# Substitutions in a minibinder against a Planctomycetaceae HPt domain protein

The target was an HPt domain-containing protein from Planctomycetaceae, and the sequence used may represent one domain of it.

Target sequence: MMNTNTTSNTGQWRLIDGDRILDMAMGDTEFLAELIELFMSTVPEQMCEIGLAIERKQAETLAITAHGFKGTVANYTREEPFRLLQTLEDDGKSNQLQDASISYAALENEMQELISELNMLMAQVCR

The site was a mostly helical surface, with a hydrophobic patch bordered by acidic and polar side chains. A 63-residue minibinder lay against it with two helices.

Starting binder sequence: SPREAYEGWEEEFEEILRAAPKSVRDEDVSDFARSGLEAAFRRTRERAERLLERVREKLERLQ

A model of the two together, with the target as the first chain:
Amino acid sequence: MMNTNTTSNTGQWRLIDGDRILDMAMGDTEFLAELIELFMSTVPEQMCEIGLAIERKQAETLAITAHGFKGTVANYTREEPFRLLQTLEDDGKSNQLQDASISYAALENEMQELISELNMLMAQVCR
Amino acid sequence: SPREAYEGWEEEFEEILRAAPKSVRDEDVSDFARSGLEAAFRRTRERAERLLERVREKLERLQ
């Protein structure tokens, strides 16, 4: 006999924990929307700074920028976007940038997915 | 926990306000593009200031 918990895999979220984020907002959905919009507005700048640091082989800048963006991303996900930022931070700290462009391209894709999930969450709570 | 979540957002906004704008380089952008980016940075910082105040108020209510 199967347990009922095996039929609950209907989550639409790969990256965020939407229920956790909603619970943390404590019913203040307008505030949550402002938090998410501010985060999304910073993403292009953060991605650009990381990309430039890689292109220019600025290992210390890469580590510092990836570290800060990782902390911001952690508010929403500990999945692949967070892990890629951890990898980029470590690449910068060790001055081992030979794979950083590959990690950066993966981060671009995962960040698009994170933005998509956050937009879906806002649409779910927006009325 | 709600306290931990608001502490995470507090740190995010403090970092936004602490960081100097680093994505704009004079040699890489036109005056027009730089003006637009600088305006966007200013709006982002103003939003972060307002949200930081709200986050801190919520944190005080949770103690």
């Amino acid at each position: 006999m199967m347990n009922t918990n095996t039929t609950s895999n209907t989550g639409q979220w790969r990256l965020i924990d939407g229920d956790r984020i909603l619970d943390m907002a404590m019913g203040d959905t307008e505030f949550l929307a402002e938090l998410i919009e501010l985060f999304m507005s910073t993403v292009p700048e953060q991605m650009c700074e990381i990309g430039l640091a890689i292109e220019r082989k600025q290992a210390e800048t890469l580590a510092i920028t990836a570290h800060g963006f990782k902390g911001t991303v952690a508010n929403y996900t500990r999945e692949e976007p967070f892990r890629l930022l951890q990898t980029l931070e470590d690449d910068g700290k060790s001055n081992q940038l030979q794979d950083a462009s590959i990690s950066y391209a993966a981060l671009e894709n995962e960040m698009q997915e994170l933005i998509s999930e956050l937009n879906m969450l806002m649409a779910q709570v927006c009325r | 926990s709600p306290r931990e979540a608001y502490e995470g957002w507090e740190e995010e906004f403090e970092e936004i306000l602490r960081a100097a704008p680093k994505s704009v380089r004079d040699e890489d952008v036109s005056d027009f593009a730089r003006s637009g980016l600088e305006a966007a940075f200013r709006r982002t910082r103003e939003r972060a200031e307002r949200l930081l105040e709200r986050v801190r108020e919520k944190l005080e209510r949770l103690q």

All structures and binding outcomes described here were computational estimates, and none was measured.

At the start, binder helix 1 met target M24, M26, F31, L35, L38, T72, N75 and Y76. Binder helix 2 shared target F31, L35 and L38, reached E45, and formed salt bridges with D28, E34 and E37. Each variant made one substitution in the running best, which was initially the starting binder.

## 1. W9->R

With W9->R in helix 1, the binder was predicted to bind far more weakly. The tryptophan had rested against target M24, L35 and N75 and hydrogen-bonded to Y76, whereas the arginine variant could not be placed reliably. Putting a flexible, charged side chain in this largely nonpolar spot probably cost both packing and favorable contact with water.

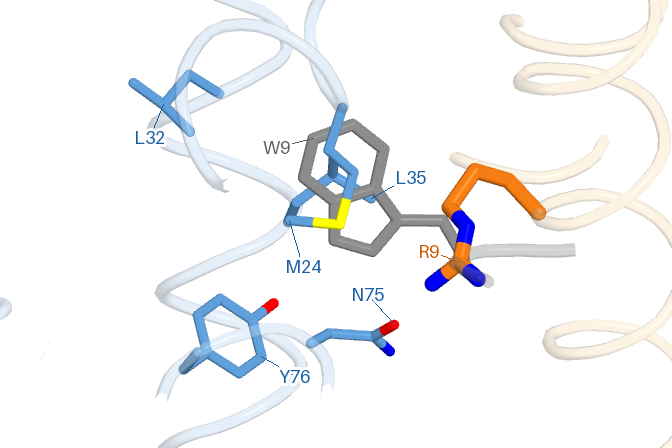
W9->R beside target M24, L32, L35, N75 and Y76, with the old side chain in gray, the new one in orange and target residues in blue. These views use one predicted model apiece and draw its polar contacts as dashes; only those that persist from model to model count as bonds in the text.

## 2. R25->M

The loop substitution R25->M left the ranking about the same and was not kept. Neither side chain made lasting contact with the target. Elsewhere, binder F41 lost its contact with target E45, at no evident cost.

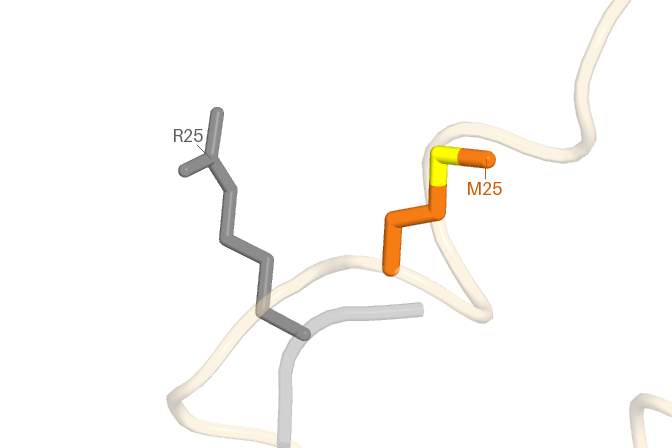
R25->M, with the old binder laid onto the new pose and no target residue near enough to draw.

## 3. P21->H

P21->H, also in the loop, scored about level with the running best, which stayed in place. Neither proline nor histidine engaged the target steadily. In helix 1, binder E12 gained a hydrogen bond and packing with target Y76, and binder E15 reached target T72, but these additions brought no predicted advantage.

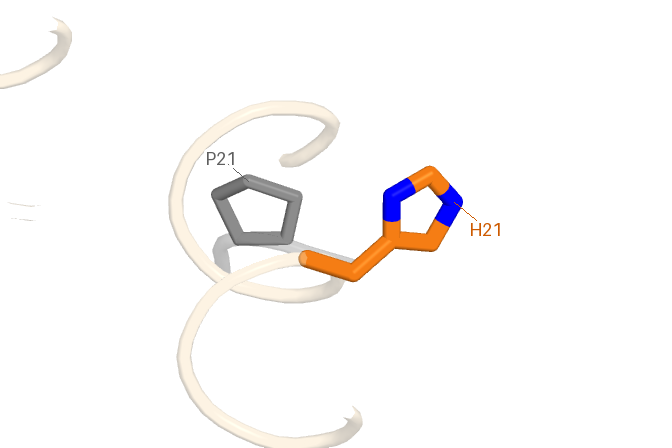
P21->H, with the old binder superimposed on the new pose and no target residue within drawing range.

## 4. W9->I

W9->I ranked far lower than the running best. No dependable binding pose emerged to replace the tryptophan's contacts with target M24, L35, N75 and Y76. Isoleucine is nonpolar but short, branched near the backbone and without a side-chain hydrogen-bond donor, so hydrophobicity alone appeared insufficient here.

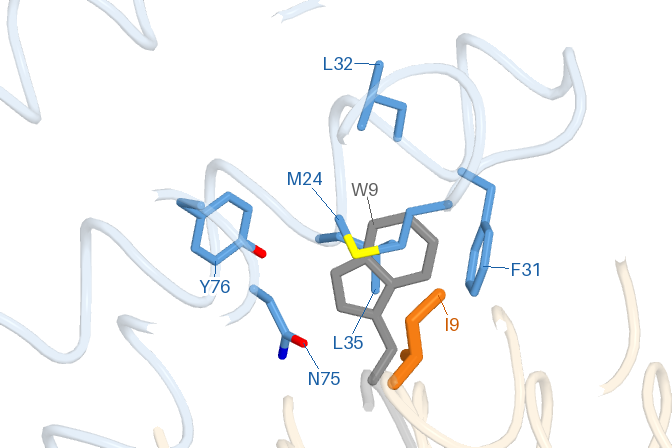
W9->I among target M24, F31, L32, L35, N75 and Y76.

## 5. F13->Y

The predicted effect of F13->Y in helix 1 was negative. Phenylalanine had lain against target L35 and L38, and with tyrosine the binder's placement became uncertain. Tyrosine adds only a hydroxyl, which may have been too bulky or too polar to sit beside the two leucines.

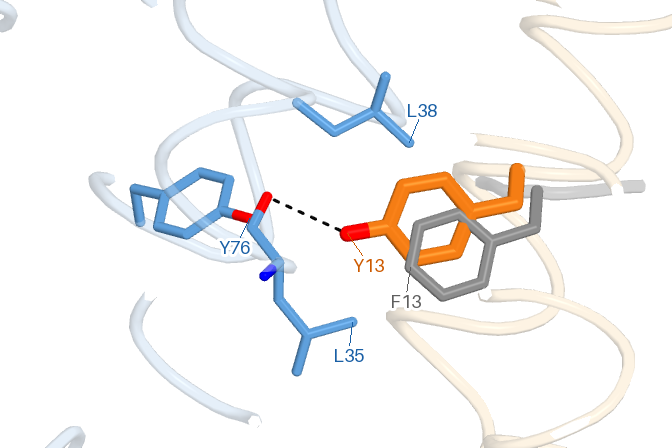
F13->Y with target L35, L38 and Y76.

## 6. W9->F

The W9->F variant was predicted to bind worse, though the drop was smaller than with arginine or isoleucine. Its pose was too uncertain to assign contacts. A phenyl ring might preserve some of the packing against target M24 and L35, but it is smaller than tryptophan's indole and lacks the NH that could hydrogen-bond to target Y76.

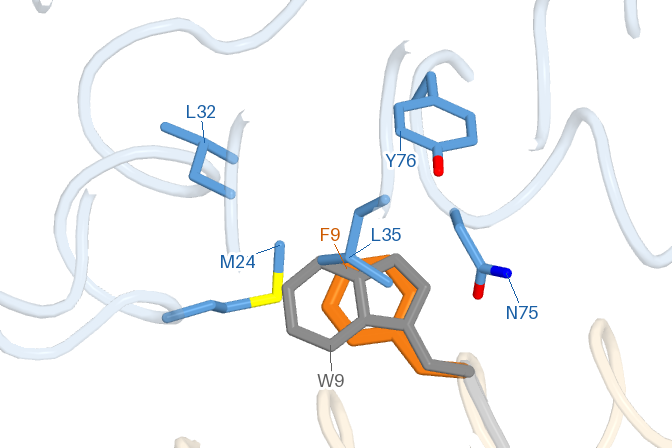
W9->F alongside target M24, L32, L35, N75 and Y76.

## 7. F13->D

F13->D scored far below the running best. It removed the ring that had covered target L35 and L38, and no reliable complex was predicted. Together with the milder loss for tyrosine, this suggested that the leucines favored a nonpolar partner and were especially poorly matched by a small, charged one.

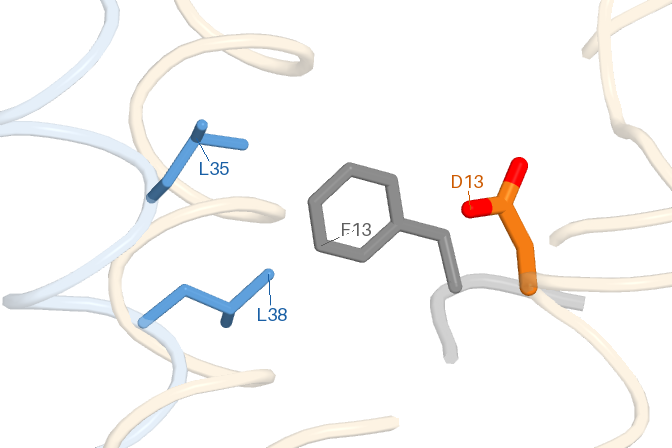
F13->D near target L35 and L38, with the variant laid onto the earlier design's pose.

## 8. S23->K

S23->K made no appreciable difference to predicted binding and was dropped. This loop position had no consistent target partner before or after. Although the site was rich in acidic residues, an extra positive charge seemed to offer little without one to pair with.

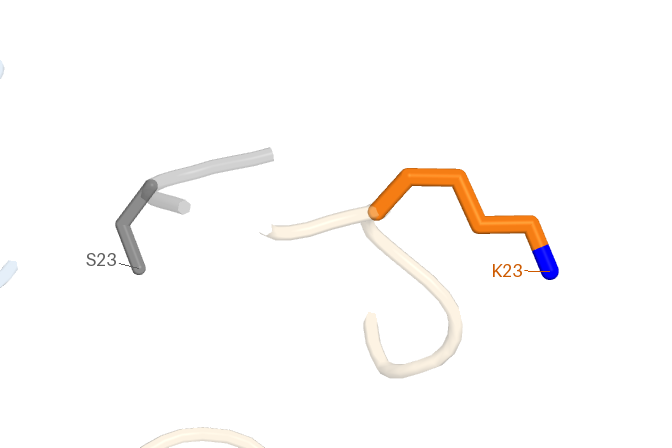
S23->K, with the old binder overlaid on the new pose and no target residue close enough to show.

## 9. R25->Q

With R25->Q, the design ranked about the same, so the starting binder remained the running best. Glutamine, like arginine and methionine, formed no persistent target contact. The tolerance of charged, nonpolar and polar side chains was consistent with a position outside the interface.

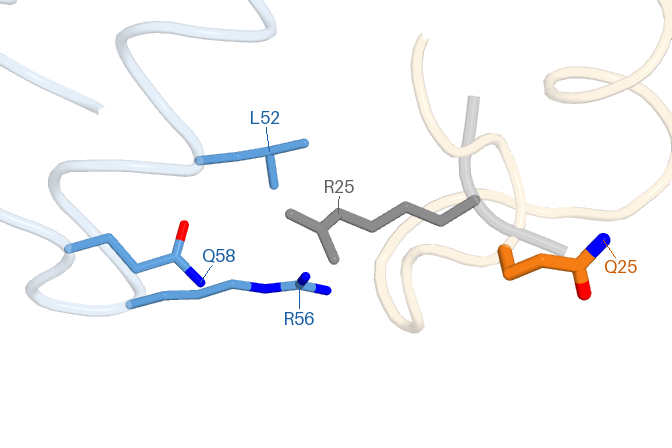
R25->Q with target L52, R56 and Q58.

## 10. P2->R

P2->R, at the start of helix 1, was predicted to bind more tightly and became the running best. Proline had touched only target M26. Arginine kept that contact, added packing against target M24 and formed a salt bridge with D23. It probably suited this edge of the site because its long stem could lie along the methionines while its charged tip reached the aspartate.

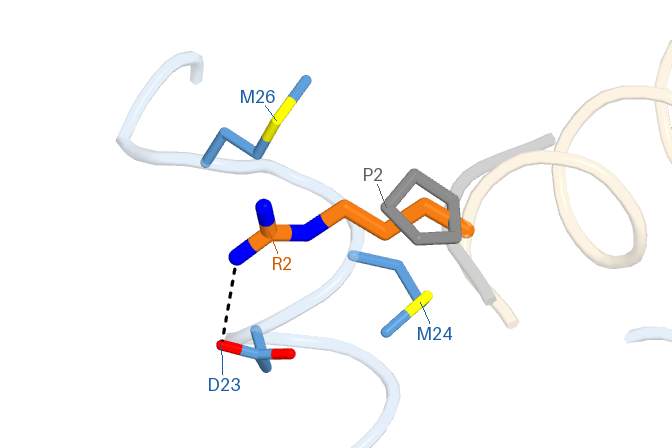
P2->R beside target D23, M24 and M26.

## 11. K58->G

K58->G in helix 2 ranked lower. Lysine had paired with target D28 and leaned on F31, and glycine did neither. The hydrogen bonds from binder Y6 to target M24 and from binder G8 to target N75 also disappeared. A new hydrogen bond from binder R2 to the target D23 backbone and a contact between binder L62 and target M26 did not compensate. Glycine may also have loosened the helix.

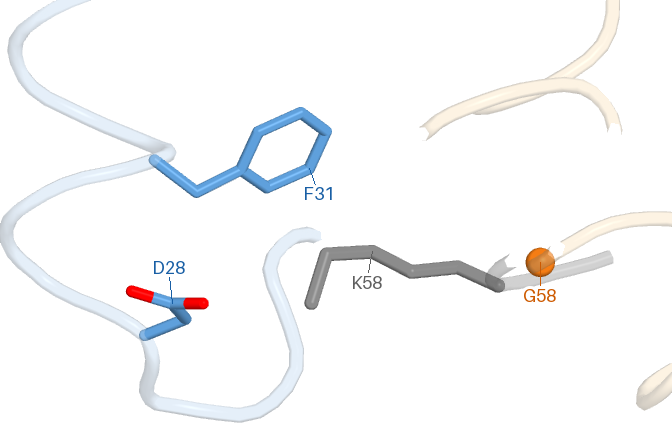
K58->G with target D28 and F31.

## 12. Y6->W

The predicted effect of Y6->W in helix 1 was strongly negative. Tyrosine had hydrogen-bonded to the backbone of target M24 and packed against M26 and F31, while tryptophan touched F31 and L35. Binder W9 also gained contact with target L32, and binder E12 with target Y76. These shifts suggested that the larger ring forced helix 1 to sit differently.

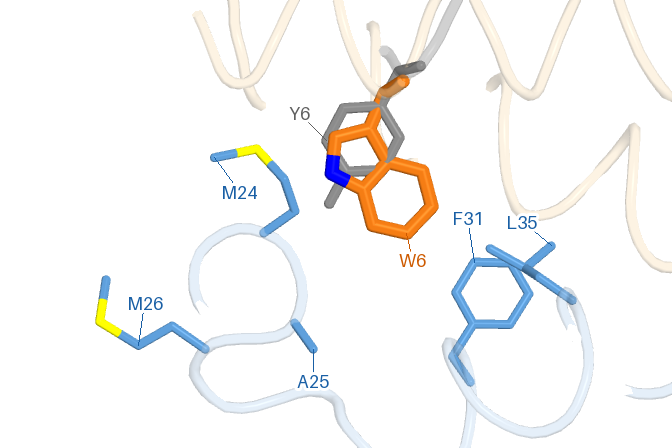
Y6->W among target M24, A25, M26, F31 and L35.

## 13. W9->V

The binder carrying W9->V was predicted to bind far worse. Its position on the target could not be established with confidence. Valine is branched near the backbone like isoleucine and is smaller still, so it probably could not fill the space between target M24, L35, N75 and Y76.

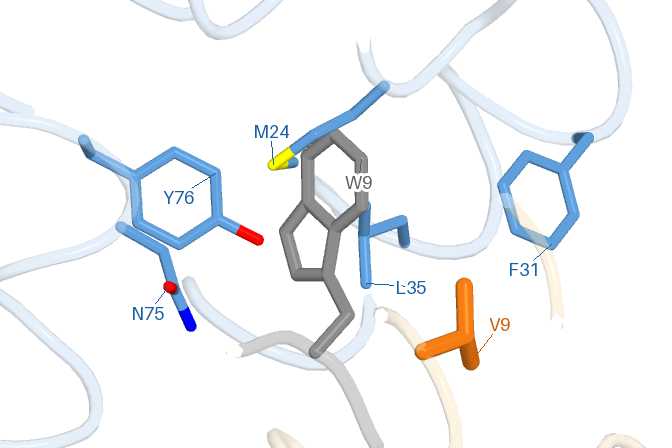
W9->V near target M24, F31, L35, N75 and Y76.

## 14. T44->I

T44->I in helix 2 scored above the running best and was carried forward alongside R2. Threonine had only grazed target L38, whereas isoleucine packed against both L38 and S41. In the loop, binder P21 now met target E45, and binder K22 gained packing and a backbone hydrogen bond with target E49. Exchanging a hydroxyl for an ethyl group plausibly extended the hydrophobic interface and helped the loop settle against the target.

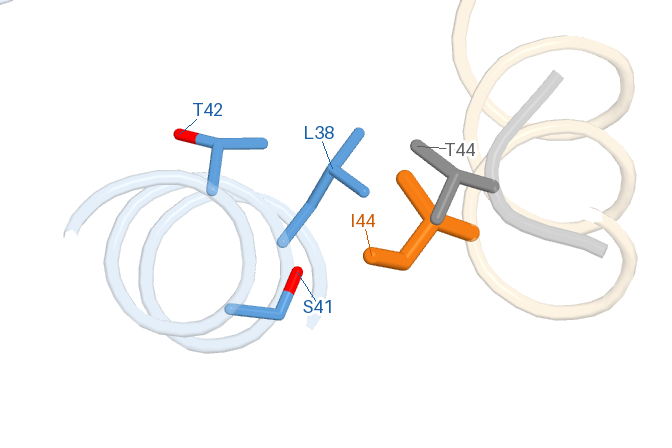
T44->I beside target L38, S41 and T42.

## 15. P21->Y

P21->Y ranked far lower. Proline's contact with target E45 vanished, and tyrosine found no stable partner. Binder K22 lost its hold on target E49 and binder I44 left target S41, although binder R47 gained contact with target L38. Histidine had been tolerated here while this position was out of contact, so proline may have mattered only once the loop was engaged. Tyrosine's greater bulk was another possible cause.

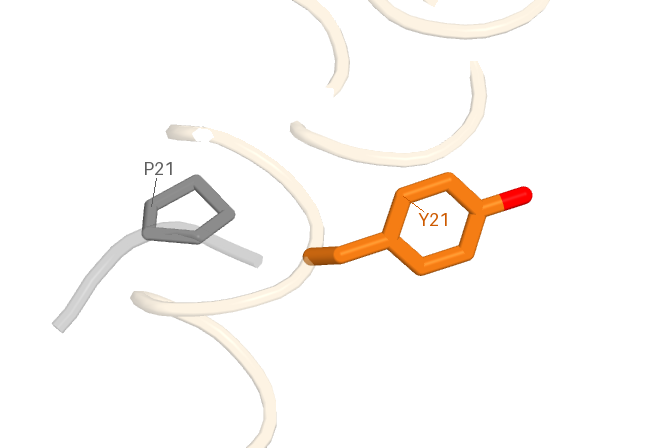
P21->Y, with the old binder laid onto the new pose and no target residue within drawing range.

## 16. Y6->L

With Y6->L, the design was predicted to bind better, and L6 joined R2 and I44 in the running best. Leucine kept the contact with target F31 but gave up M26 and the hydrogen bond to the M24 backbone. Binder W9 gained packing against target Y76, and binder K58 against target M26 and D28, while binder R2 lost target M26 and binder I16 lost target T42.

Leucine and tryptophan both removed the hydrogen bond, with opposite outcomes. Size was therefore the likelier explanation, with the smaller side chain perhaps letting its neighbors fit more closely.

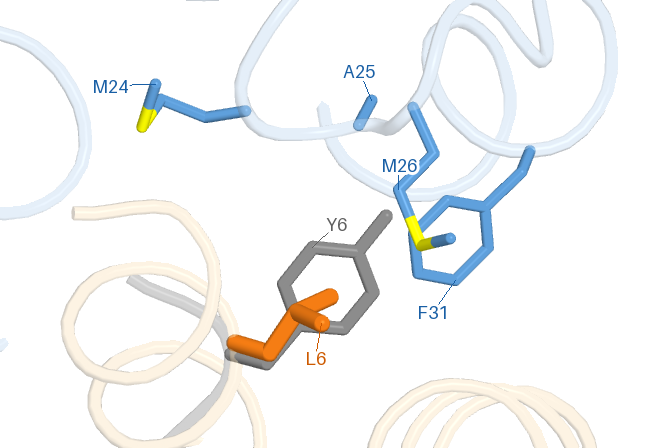
Y6->L with target M24, A25, M26 and F31.

## 17. S1->V

S1->V at the binder's N-terminus had a negative predicted effect. Serine had brushed target M24, and valine made similarly faint contact with R20 and M24, so the contacts did not explain the loss. One possibility was that serine capped the start of helix 1, a role that suits valine poorly.

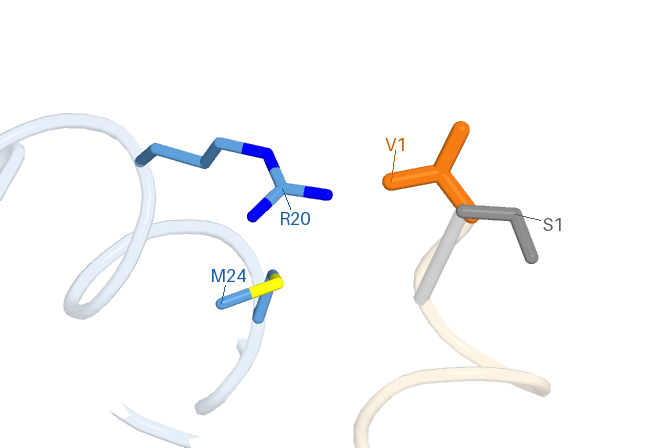
S1->V near target R20 and M24.

## 18. R2->M

The R2->M variant was predicted to bind more weakly. Methionine still lay against target M24 but lost arginine's salt bridge to D23 and its hydrogen bond to that residue's backbone. Binder W9 also lost packing against target Y76, while binder I16 regained target T42. The comparison suggested that arginine's charged tip mattered beyond the packing of its stem.

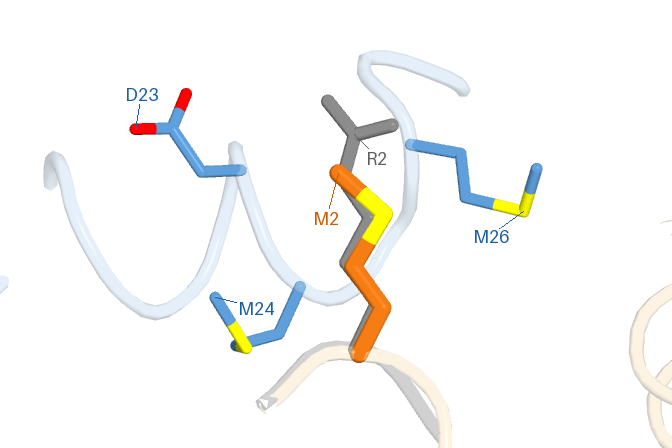
R2->M alongside target D23, M24 and M26.

## 19. W9->L

W9->L scored below the running best and was not kept. Leucine retained target M24 and N75 and picked up F31, but lost A25, L35 and Y76, including the hydrogen bond. Binder R2, L6 and F13 lost packing against target M24, F31 and L35, respectively. New contacts, including a hydrogen bond from binder E12 to target Y76, did not make up the difference. Leucine, like phenylalanine, appeared to replace only part of what the indole supplied.

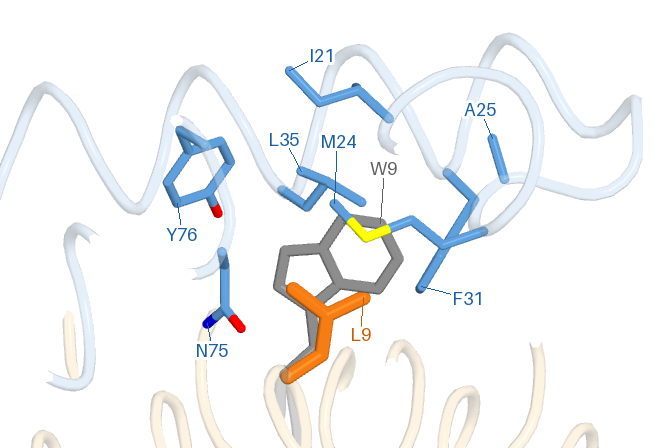
W9->L among target I21, M24, A25, F31, L35, N75 and Y76.

## The final design

The overall best was variant 16, which combined P2->R, T44->I and Y6->L. It ranked far higher than the starting binder, and its interface was predicted with confidence.

Final binder sequence: SRREALEGWEEEFEEILRAAPKSVRDEDVSDFARSGLEAAFRRIRERAERLLERVREKLERLQ

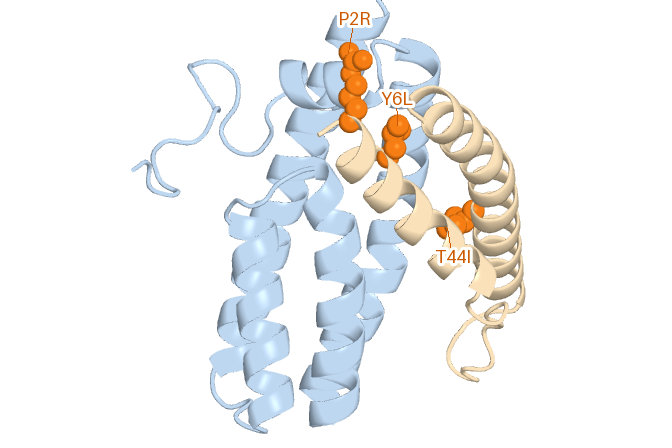
The whole final complex, with the target in pale blue, the binder in pale orange and the side chains that differ from the start as orange spheres.

## What the predictions favored

The predictions favored a closely fitted hydrophobic center on helix 1. Binder position 9 was best as tryptophan, which spanned target M24, A25, L35 and N75 and hydrogen-bonded to Y76. Position 13 favored phenylalanine against target L35 and L38, and position 6 a medium-sized leucine against target F31. On helix 2, isoleucine at position 44 extended the packing toward target S41 and T42. Binder L51 and V55 also covered target F31 but were never varied.

At the acidic rim, long, positively charged side chains were favored where they had a partner, as binder R2 did in target D23 and binder K58 in target D28. In the final model, binder R54 also paired with target D28, E30 and E34, and binder K22 with target E45 and E49, though neither position was tested.

The changes predicted to weaken binding were smaller or charged residues at binder position 9, added polarity at 13, extra bulk at 6, loss of the basic side chain at 2 or 58, valine at 1, and tyrosine at 21 with the loop engaged. The substitutions at loop positions 23 and 25, which lacked steady target partners, offered no predicted gain.